# Minibinder variants against a CopG-like ribbon-helix-helix protein

The target is a CopG-like ribbon-helix-helix domain-containing protein from the TACK group.

Target sequence: MKRVEVYLSDEQYEKWKQKAESEGMSVSSFVKKAVESAFSNGFVGKKDEMIAKLEERVSDLEYELDLVMFALDKVDNALKKLNRGEKLELNDFVYSTDEGK

Starting binder sequence: MSETERHLIEAIRILTEYIRSLPPSRTKEKKAYALIGKRLAYQLSKQGGADEETVRRLIERFDEFLRSRDPKDYDRLLDAIFDEIDRILEKSN

Structure prediction before any mutation:
């Protein structure tokens, strides 16, 4: 059995102790578990990376939804014009900011 | 082909030309206009006058453009859309 030593400030030790107690384990067991988790996840937490990727995917989905809603509105209006026998024009579909309108 | 169908295919063509004219960095706008083009192509298929298989392929070409994540592919994908538009116009004669 091998021993590993780390130097902690009193404040750091109390933080680690309080966290270990909240998990129902000794400080030694807590530290060992955290280090073993790092081998599985790396020093930058895999959960943090997964959360960032999920947030990016949610942002992409919101963007895609906005595109769908915009397109549906433009198509609905175009169909009304067609029912009136009117010709469709590019301005019927473009963003108002593209045309300054 | 009916007058309504001619208006639809002309609008699809004009939109596709506009998509190509935009700078490659304006991917949001290109995708928005492609969604509109796809929906107009779906309406064209419901009219029933144009060749069914060609209109189906046109819709799929719009889907391929919409799924693309690399702007370097856009010109090739837009060319595929134009090819189907041209086939629809040729077969309507």
């Amino acid at each position: 059995m091998k021993r590993v030593e780390v130097y902690l400030s009193d404040e750091q030790y109390e933080k680690w102790k309080q966290k270990a107690e909240s998990e129902g384990m000794s400080v030694s067991s807590f530290v060992k578990k955290a280090v073993e988790s790092a081998f599985s996840n790396g020093f930058v937490g895999k959960k943090d990376e997964m959360i960032a990727k999920l947030e990016e995917r949610v942002s992409d989905l919101e963007y895609e939804l906005d595109l769908v809603m915009f397109a549906l509105d433009k198509v609905d209006n175009a169909l009304k014009k067609l029912n009136r026998g009117e010709k469709l024009e590019l301005n019927d579909f473009v963003y108002s900011t593209d045309e300054g309108k | 082909m009916s007058e309504t169908e001619r208006h639809l295919i002309e609008a699809i063509r004009i939109l596709t030309e506009y998509i190509r004219s935009l700078p490659p960095s304006r991917t949001k706008e290109k995708k928005a206009y492609a969604l509109i083009g796809k929906r107009l192509a779906y309406q064209l298929s419901k009219q029933g006058g144009a060749d069914e298989e060609t209109v189906r392929r046109l819709i799929e070409r719009f889907d391929e453009f919409l799924r693309s994540r690399d702007p370097k592919d856009y010109d090739r994908l837009l060319d595929a859309i134009f090819d189907e538009i041209d086939r629809i116009l040729e077969k309507s004669n």

All structures and binding changes described here are computational predictions, not experimental observations.

## The binder's first two helices

The first variant combines the binder mutations Ala11 to Trp, Ile14 to Phe, Gln43 to Tyr and Arg69 to Asn, and it underperforms the starting design in silico. In that baseline, Ala11 sits against target Leu88 and Phe93, Ile14 against target Leu90, and Gln43 against target Leu79, while Arg69 has no lasting partner. The variant cannot be placed reliably. The added rings may crowd the interface, but no mutation can be blamed individually.

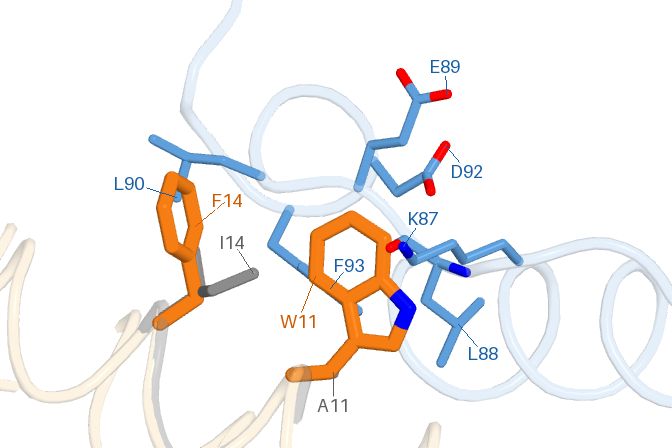
Ala11 to Trp and Ile14 to Phe, overlaid on the baseline pose near target Leu88, Leu90 and Phe93, with old side chains gray, new ones orange and target residues blue. Only one of the repeated predictions is pictured each time, with dashes for its possible hydrogen bonds; only those that persist from model to model count as bonds in the text.

With Ile36 to Leu alone, the modelled interaction gets much weaker. The isoleucine, on binder helix 2, nestles among target Phe70, Ala71, Lys74 and Phe93, whereas the leucine variant has no trustworthy binding geometry. These side chains are isomers, so the site appears sensitive to shape as well as hydrophobicity.

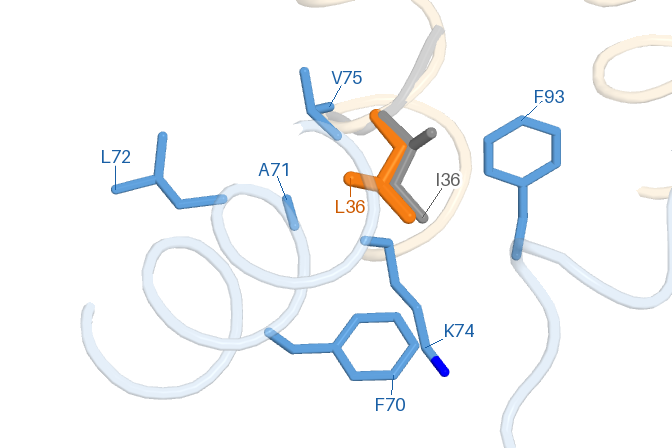
Ile36 to Leu, overlaid on the baseline pose among target Phe70, Ala71, Lys74 and Phe93.

Together, Leu8 to Val, Arg26 to Leu, Glu29 to Lys and Arg39 to Ile are predicted to destabilize the complex. Binder Leu8 and Arg39 originally rest on target Leu82 and Val75, Glu29 grazes target Tyr63, and Arg26 lies in a loop without a persistent contact. Shorter side chains at 8 and 39 might fall short of their partners, though the variant's position is too uncertain to tell.

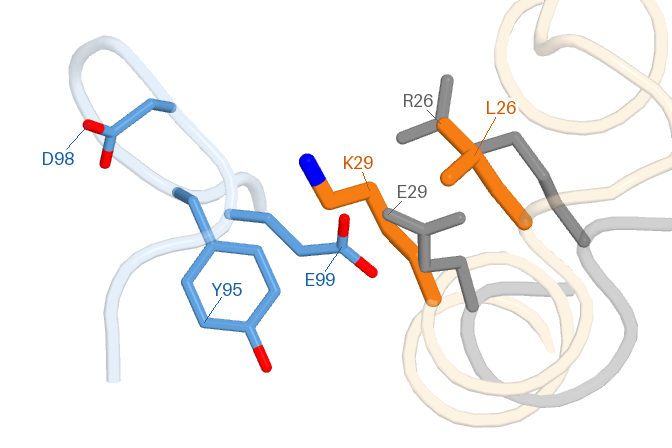
Glu29 to Lys and Arg26 to Leu, shown with target Tyr95, Asp98 and Glu99.

When His7 to Lys, Ala11 to Ser, Glu29 to Met and Leu40 to Pro are combined, the modelled interface deteriorates sharply. No dependable arrangement emerges to replace one in which binder His7 meets target Leu82 and Lys87, and both Ala11 and Leu40 meet target Phe93. Proline lacks the amide hydrogen that helical hydrogen bonding needs, making it a plausible but unproven culprit.

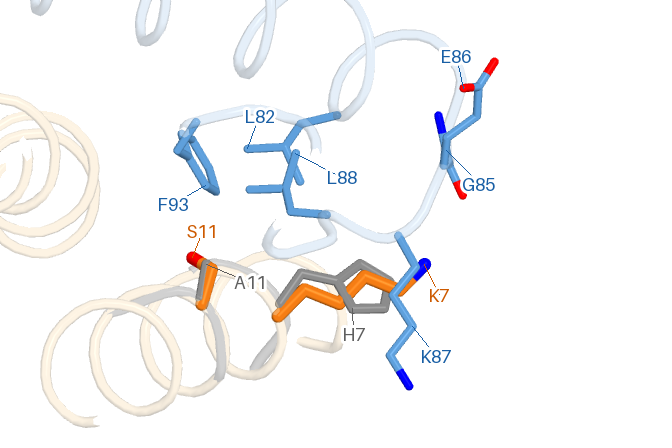
His7 to Lys and Ala11 to Ser, overlaid on the baseline pose near target Leu82, Lys87, Leu88 and Phe93.

The Ile36 to Met variant is predicted to bind far better and becomes the baseline. Methionine keeps the contacts with target Phe70, Ala71, Lys74 and Phe93 and also reaches Val75. Elsewhere, binder Tyr18 gains a hydrogen bond to the backbone of target Asp98, and binder Arg39 settles against target Leu72. A flexible, unbranched hydrophobic chain probably fits this pocket more closely than either branched isomer.

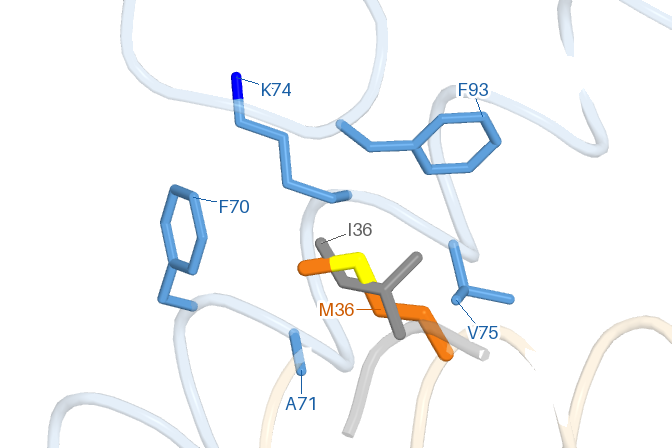
Ile36 to Met among target Phe70, Ala71, Lys74, Val75 and Phe93.

## Helix 1 and the target's C-terminal region

Leu15 to Val makes the modelled interaction weaker. Both side chains touch target Phe93, but the hydrogen bonds from binder His7 and Tyr18 to the backbone of target Glu86 and Asp98, respectively, disappear. The smaller valine may fill the space less well and let helix 1 shift.

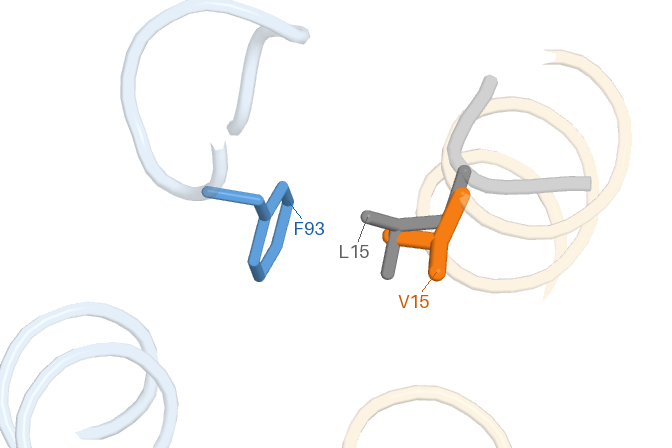
Leu15 to Val beside target Phe93.

A variant carrying His7 to Phe, Glu10 to Asp, Ile14 to Glu and Leu15 to Asp underperforms badly in silico. In the baseline, binder His7 bonds to the target Glu86 backbone, Glu10 brushes target Lys87, and Ile14 and Leu15 cover target Leu90 and Phe93. The variant finds no convincing placement. Burying carboxylates against hydrophobic residues is costly, which could account for this, although the mutations are not separated.

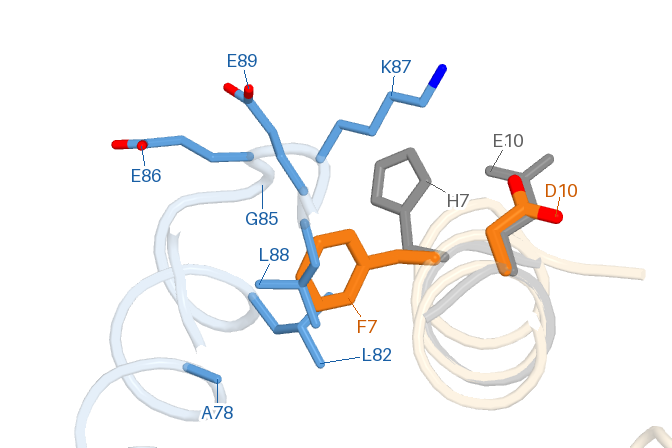
His7 to Phe and Glu10 to Asp, overlaid on the baseline pose near target Leu82, Glu86 and Lys87.

Predicted binding is worse with His7 to Arg, Lys28 to His, Gly37 to Ala and Leu78 to Val. Binder Arg7 still lies against target Leu82 and Lys87, now packs against Glu86, and moves its hydrogen bond to the Gly85 backbone. Binder His28 adds target Leu67 to Tyr63 and Glu64, while positions 37 and 78 stay out of regular contact. Hydrogen bonds from binder Tyr18 to target Asp98 and binder Glu29 to target Tyr63 are lost, perhaps outweighing the new packing.

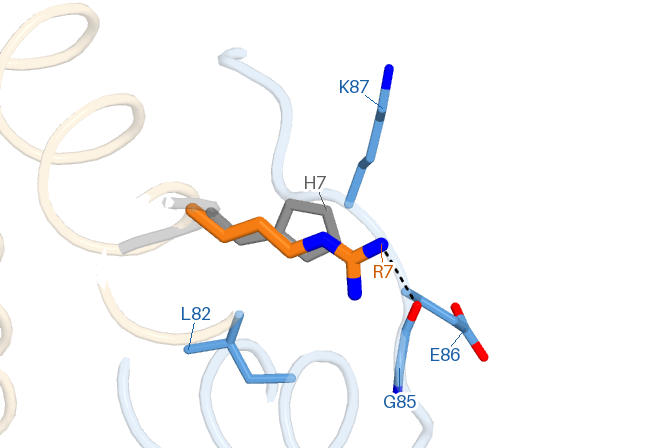
His7 to Arg near target Leu82, Gly85, Glu86 and Lys87.

The modelled interface improves with His7 to Tyr, Leu15 to Ile, Arg26 to Met and Glu84 to Asp, and all are carried into the new baseline. Binder Tyr7 gives up the backbone hydrogen bond but lies across target Leu82, Glu86 and Lys87. Binder Ile15 keeps target Phe93, with the bulk that valine lacked. Met26 forfeits the salt bridge that Arg26 had formed with target Asp98, and position 84 has no consistent partner either way. Meanwhile, binder Lys28 gains a salt bridge to target Asp60. The credit cannot be assigned to any one mutation.

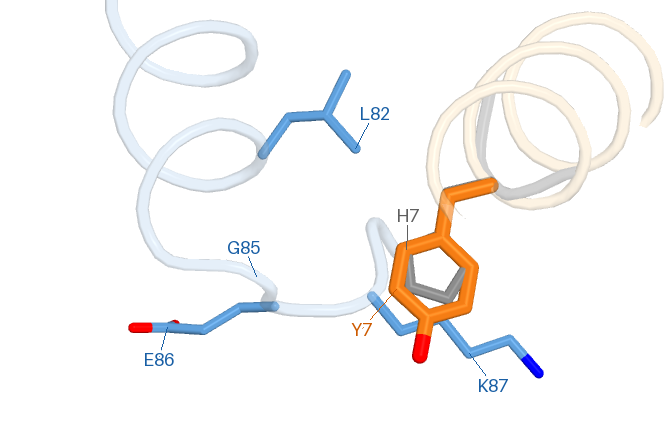
His7 to Tyr near target Leu82, Gly85, Glu86 and Lys87.

## Helix 2 and the target's long helix

Lys28 to Pro is predicted to destabilize the complex. The lysine pairs with target Asp60 and Glu64 and leans on Tyr63, whereas proline only touches Glu64. This acidic patch probably rewards a long, positively charged side chain.

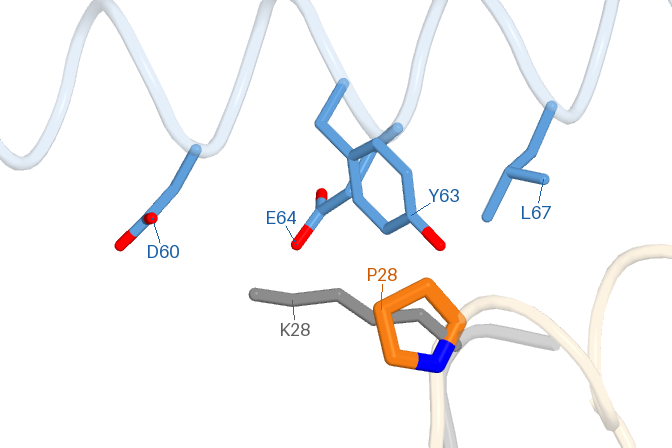
Lys28 to Pro near target Asp60, Tyr63, Glu64 and Leu67.

For Leu35 to Tyr, the modelled interaction also gets weaker. The side chain moves from target Val68 to Leu72, while binder Arg39 loses that same leucine and binder Thr4 loses target Leu82. The larger ring seems to displace a neighbor instead of adding useful packing.

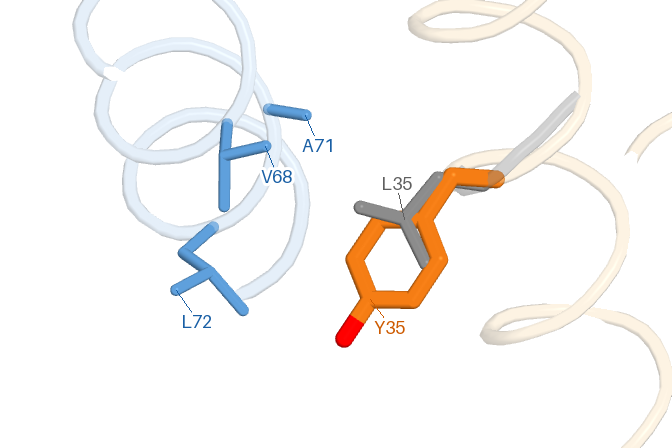
Leu35 to Tyr near target Val68, Ala71 and Leu72.

## Contacts across both helices

Ile14 to Leu leaves predicted binding essentially unchanged, so the baseline keeps isoleucine. Leucine retains target Leu90 and additionally touches Glu89. Unlike position 36, this helix 1 site appears to accept either isomer.

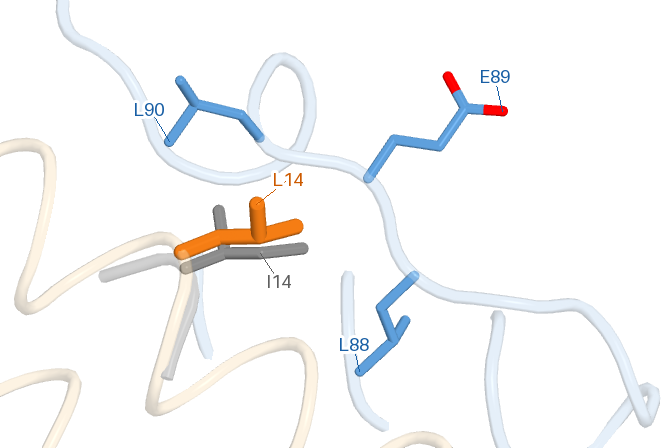
Ile14 to Leu beside target Leu88, Glu89 and Leu90.

The Tyr18 to His variant performs about as well as the baseline in silico and is not adopted. Both rings rest on target Leu90 and Val94, suggesting that the smaller one suffices here.

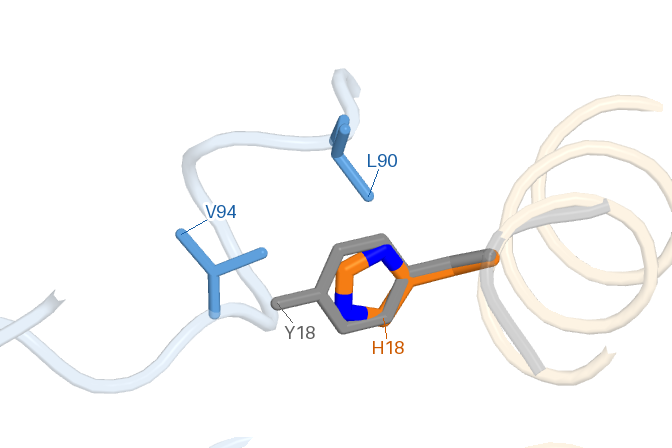
Tyr18 to His against target Leu90 and Val94.

With Gln43 to Arg, the modelled interface holds steady, and glutamine stays. Each residue lies against target Leu79, presumably through its methylene groups, and the added charge finds no salt-bridge partner.

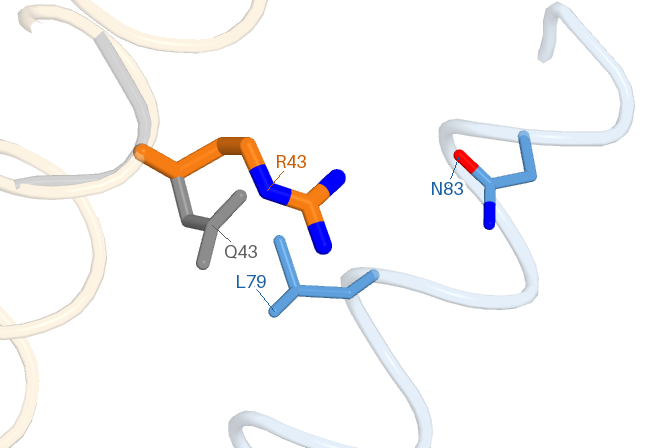
Gln43 to Arg near target Leu79 and Asn83.

Combining Tyr7 to Leu, Ala32 to Lys, Met36 to Asn and Arg39 to Tyr gives a variant predicted to bind far worse. It cannot be positioned with confidence. In the baseline, binder Tyr7 covers target Leu82 and the following loop, Ala32 meets target Leu67, Met36 fills its pocket, and Arg39 spans target Leu72 and Val75. Short, polar asparagine is a likely mismatch for the pocket, though lysine at 32 could also crowd the target.

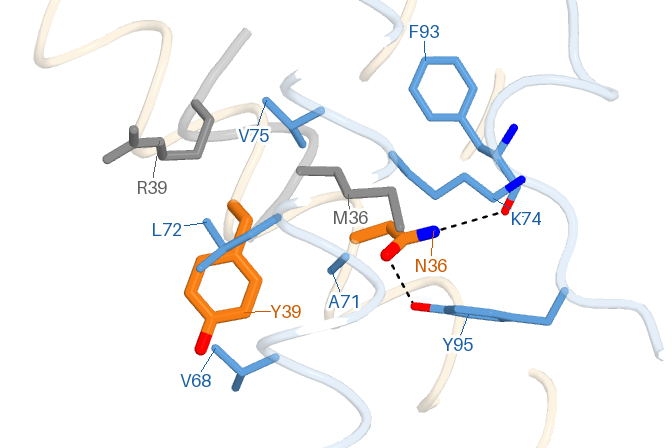
Met36 to Asn and Arg39 to Tyr, shown with target Ala71, Leu72, Lys74, Val75 and Phe93.

The modelled interface deteriorates with Tyr7 to Leu, Leu8 to Asn, Glu10 to Gln and Arg39 to Tyr. Binder Leu7 trades target Leu82 and Glu86 for Gly85 while keeping Lys87, and Asn8 leaves a polar group against target Leu82. Gln10 loses the salt bridge to target Lys87, and Tyr39 keeps target Val75 but not Leu72. Binder Ile14 picks up target Glu89, apparently too little to compensate. The milder decline suggests that the mutations at 32 or 36 contributed to the preceding result.

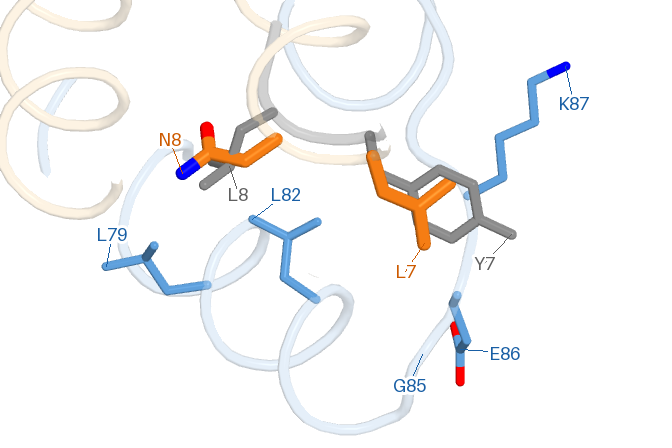
Tyr7 to Leu and Leu8 to Asn near target Leu82, Gly85, Glu86 and Lys87.

## What the target wants from a binder

The best design carries Tyr7, Ile15, Met26, Met36 and Asp84. It far outperforms the starting design in silico, and its interface is predicted with confidence.

Final binder sequence: MSETERYLIEAIRIITEYIRSLPPSMTKEKKAYALMGKRLAYQLSKQGGADEETVRRLIERFDEFLRSRDPKDYDRLLDAIFDDIDRILEKSN

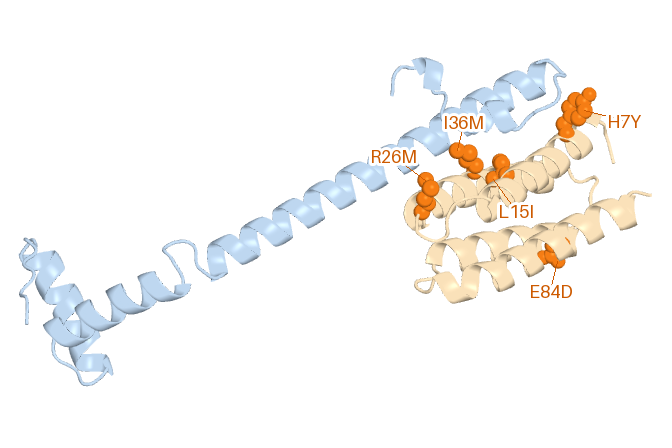
The final complex, with the target pale blue, the binder pale orange and side chains that differ from the start as orange spheres.

The predictions favor two binder helices laid over a largely hydrophobic surface. The clearest preference is for methionine at binder position 36, among target Phe70, Ala71, Lys74, Val75 and Phe93. Binder Ala11, Leu40 and a leucine-sized residue at 15 also surround that Phe93. Leucine fares better than tyrosine at 35, whereas 14 accepts Ile or Leu, 18 Tyr or His, and 43 Gln or Arg.

Around these hydrophobic contacts, the models favor binder Lys28 facing target Asp60 and Glu64. Binder Tyr7, Leu8, Glu10 and Arg39 are reasonable to keep, though their contributions are never isolated.

The single mutations argue against leucine at 36, valine at 15, proline at 28 and tyrosine at 35. More tentatively, the combined variants argue against putting charged or short polar groups on the hydrophobic surface, adding several bulky rings at once, or placing proline within a contacting helix.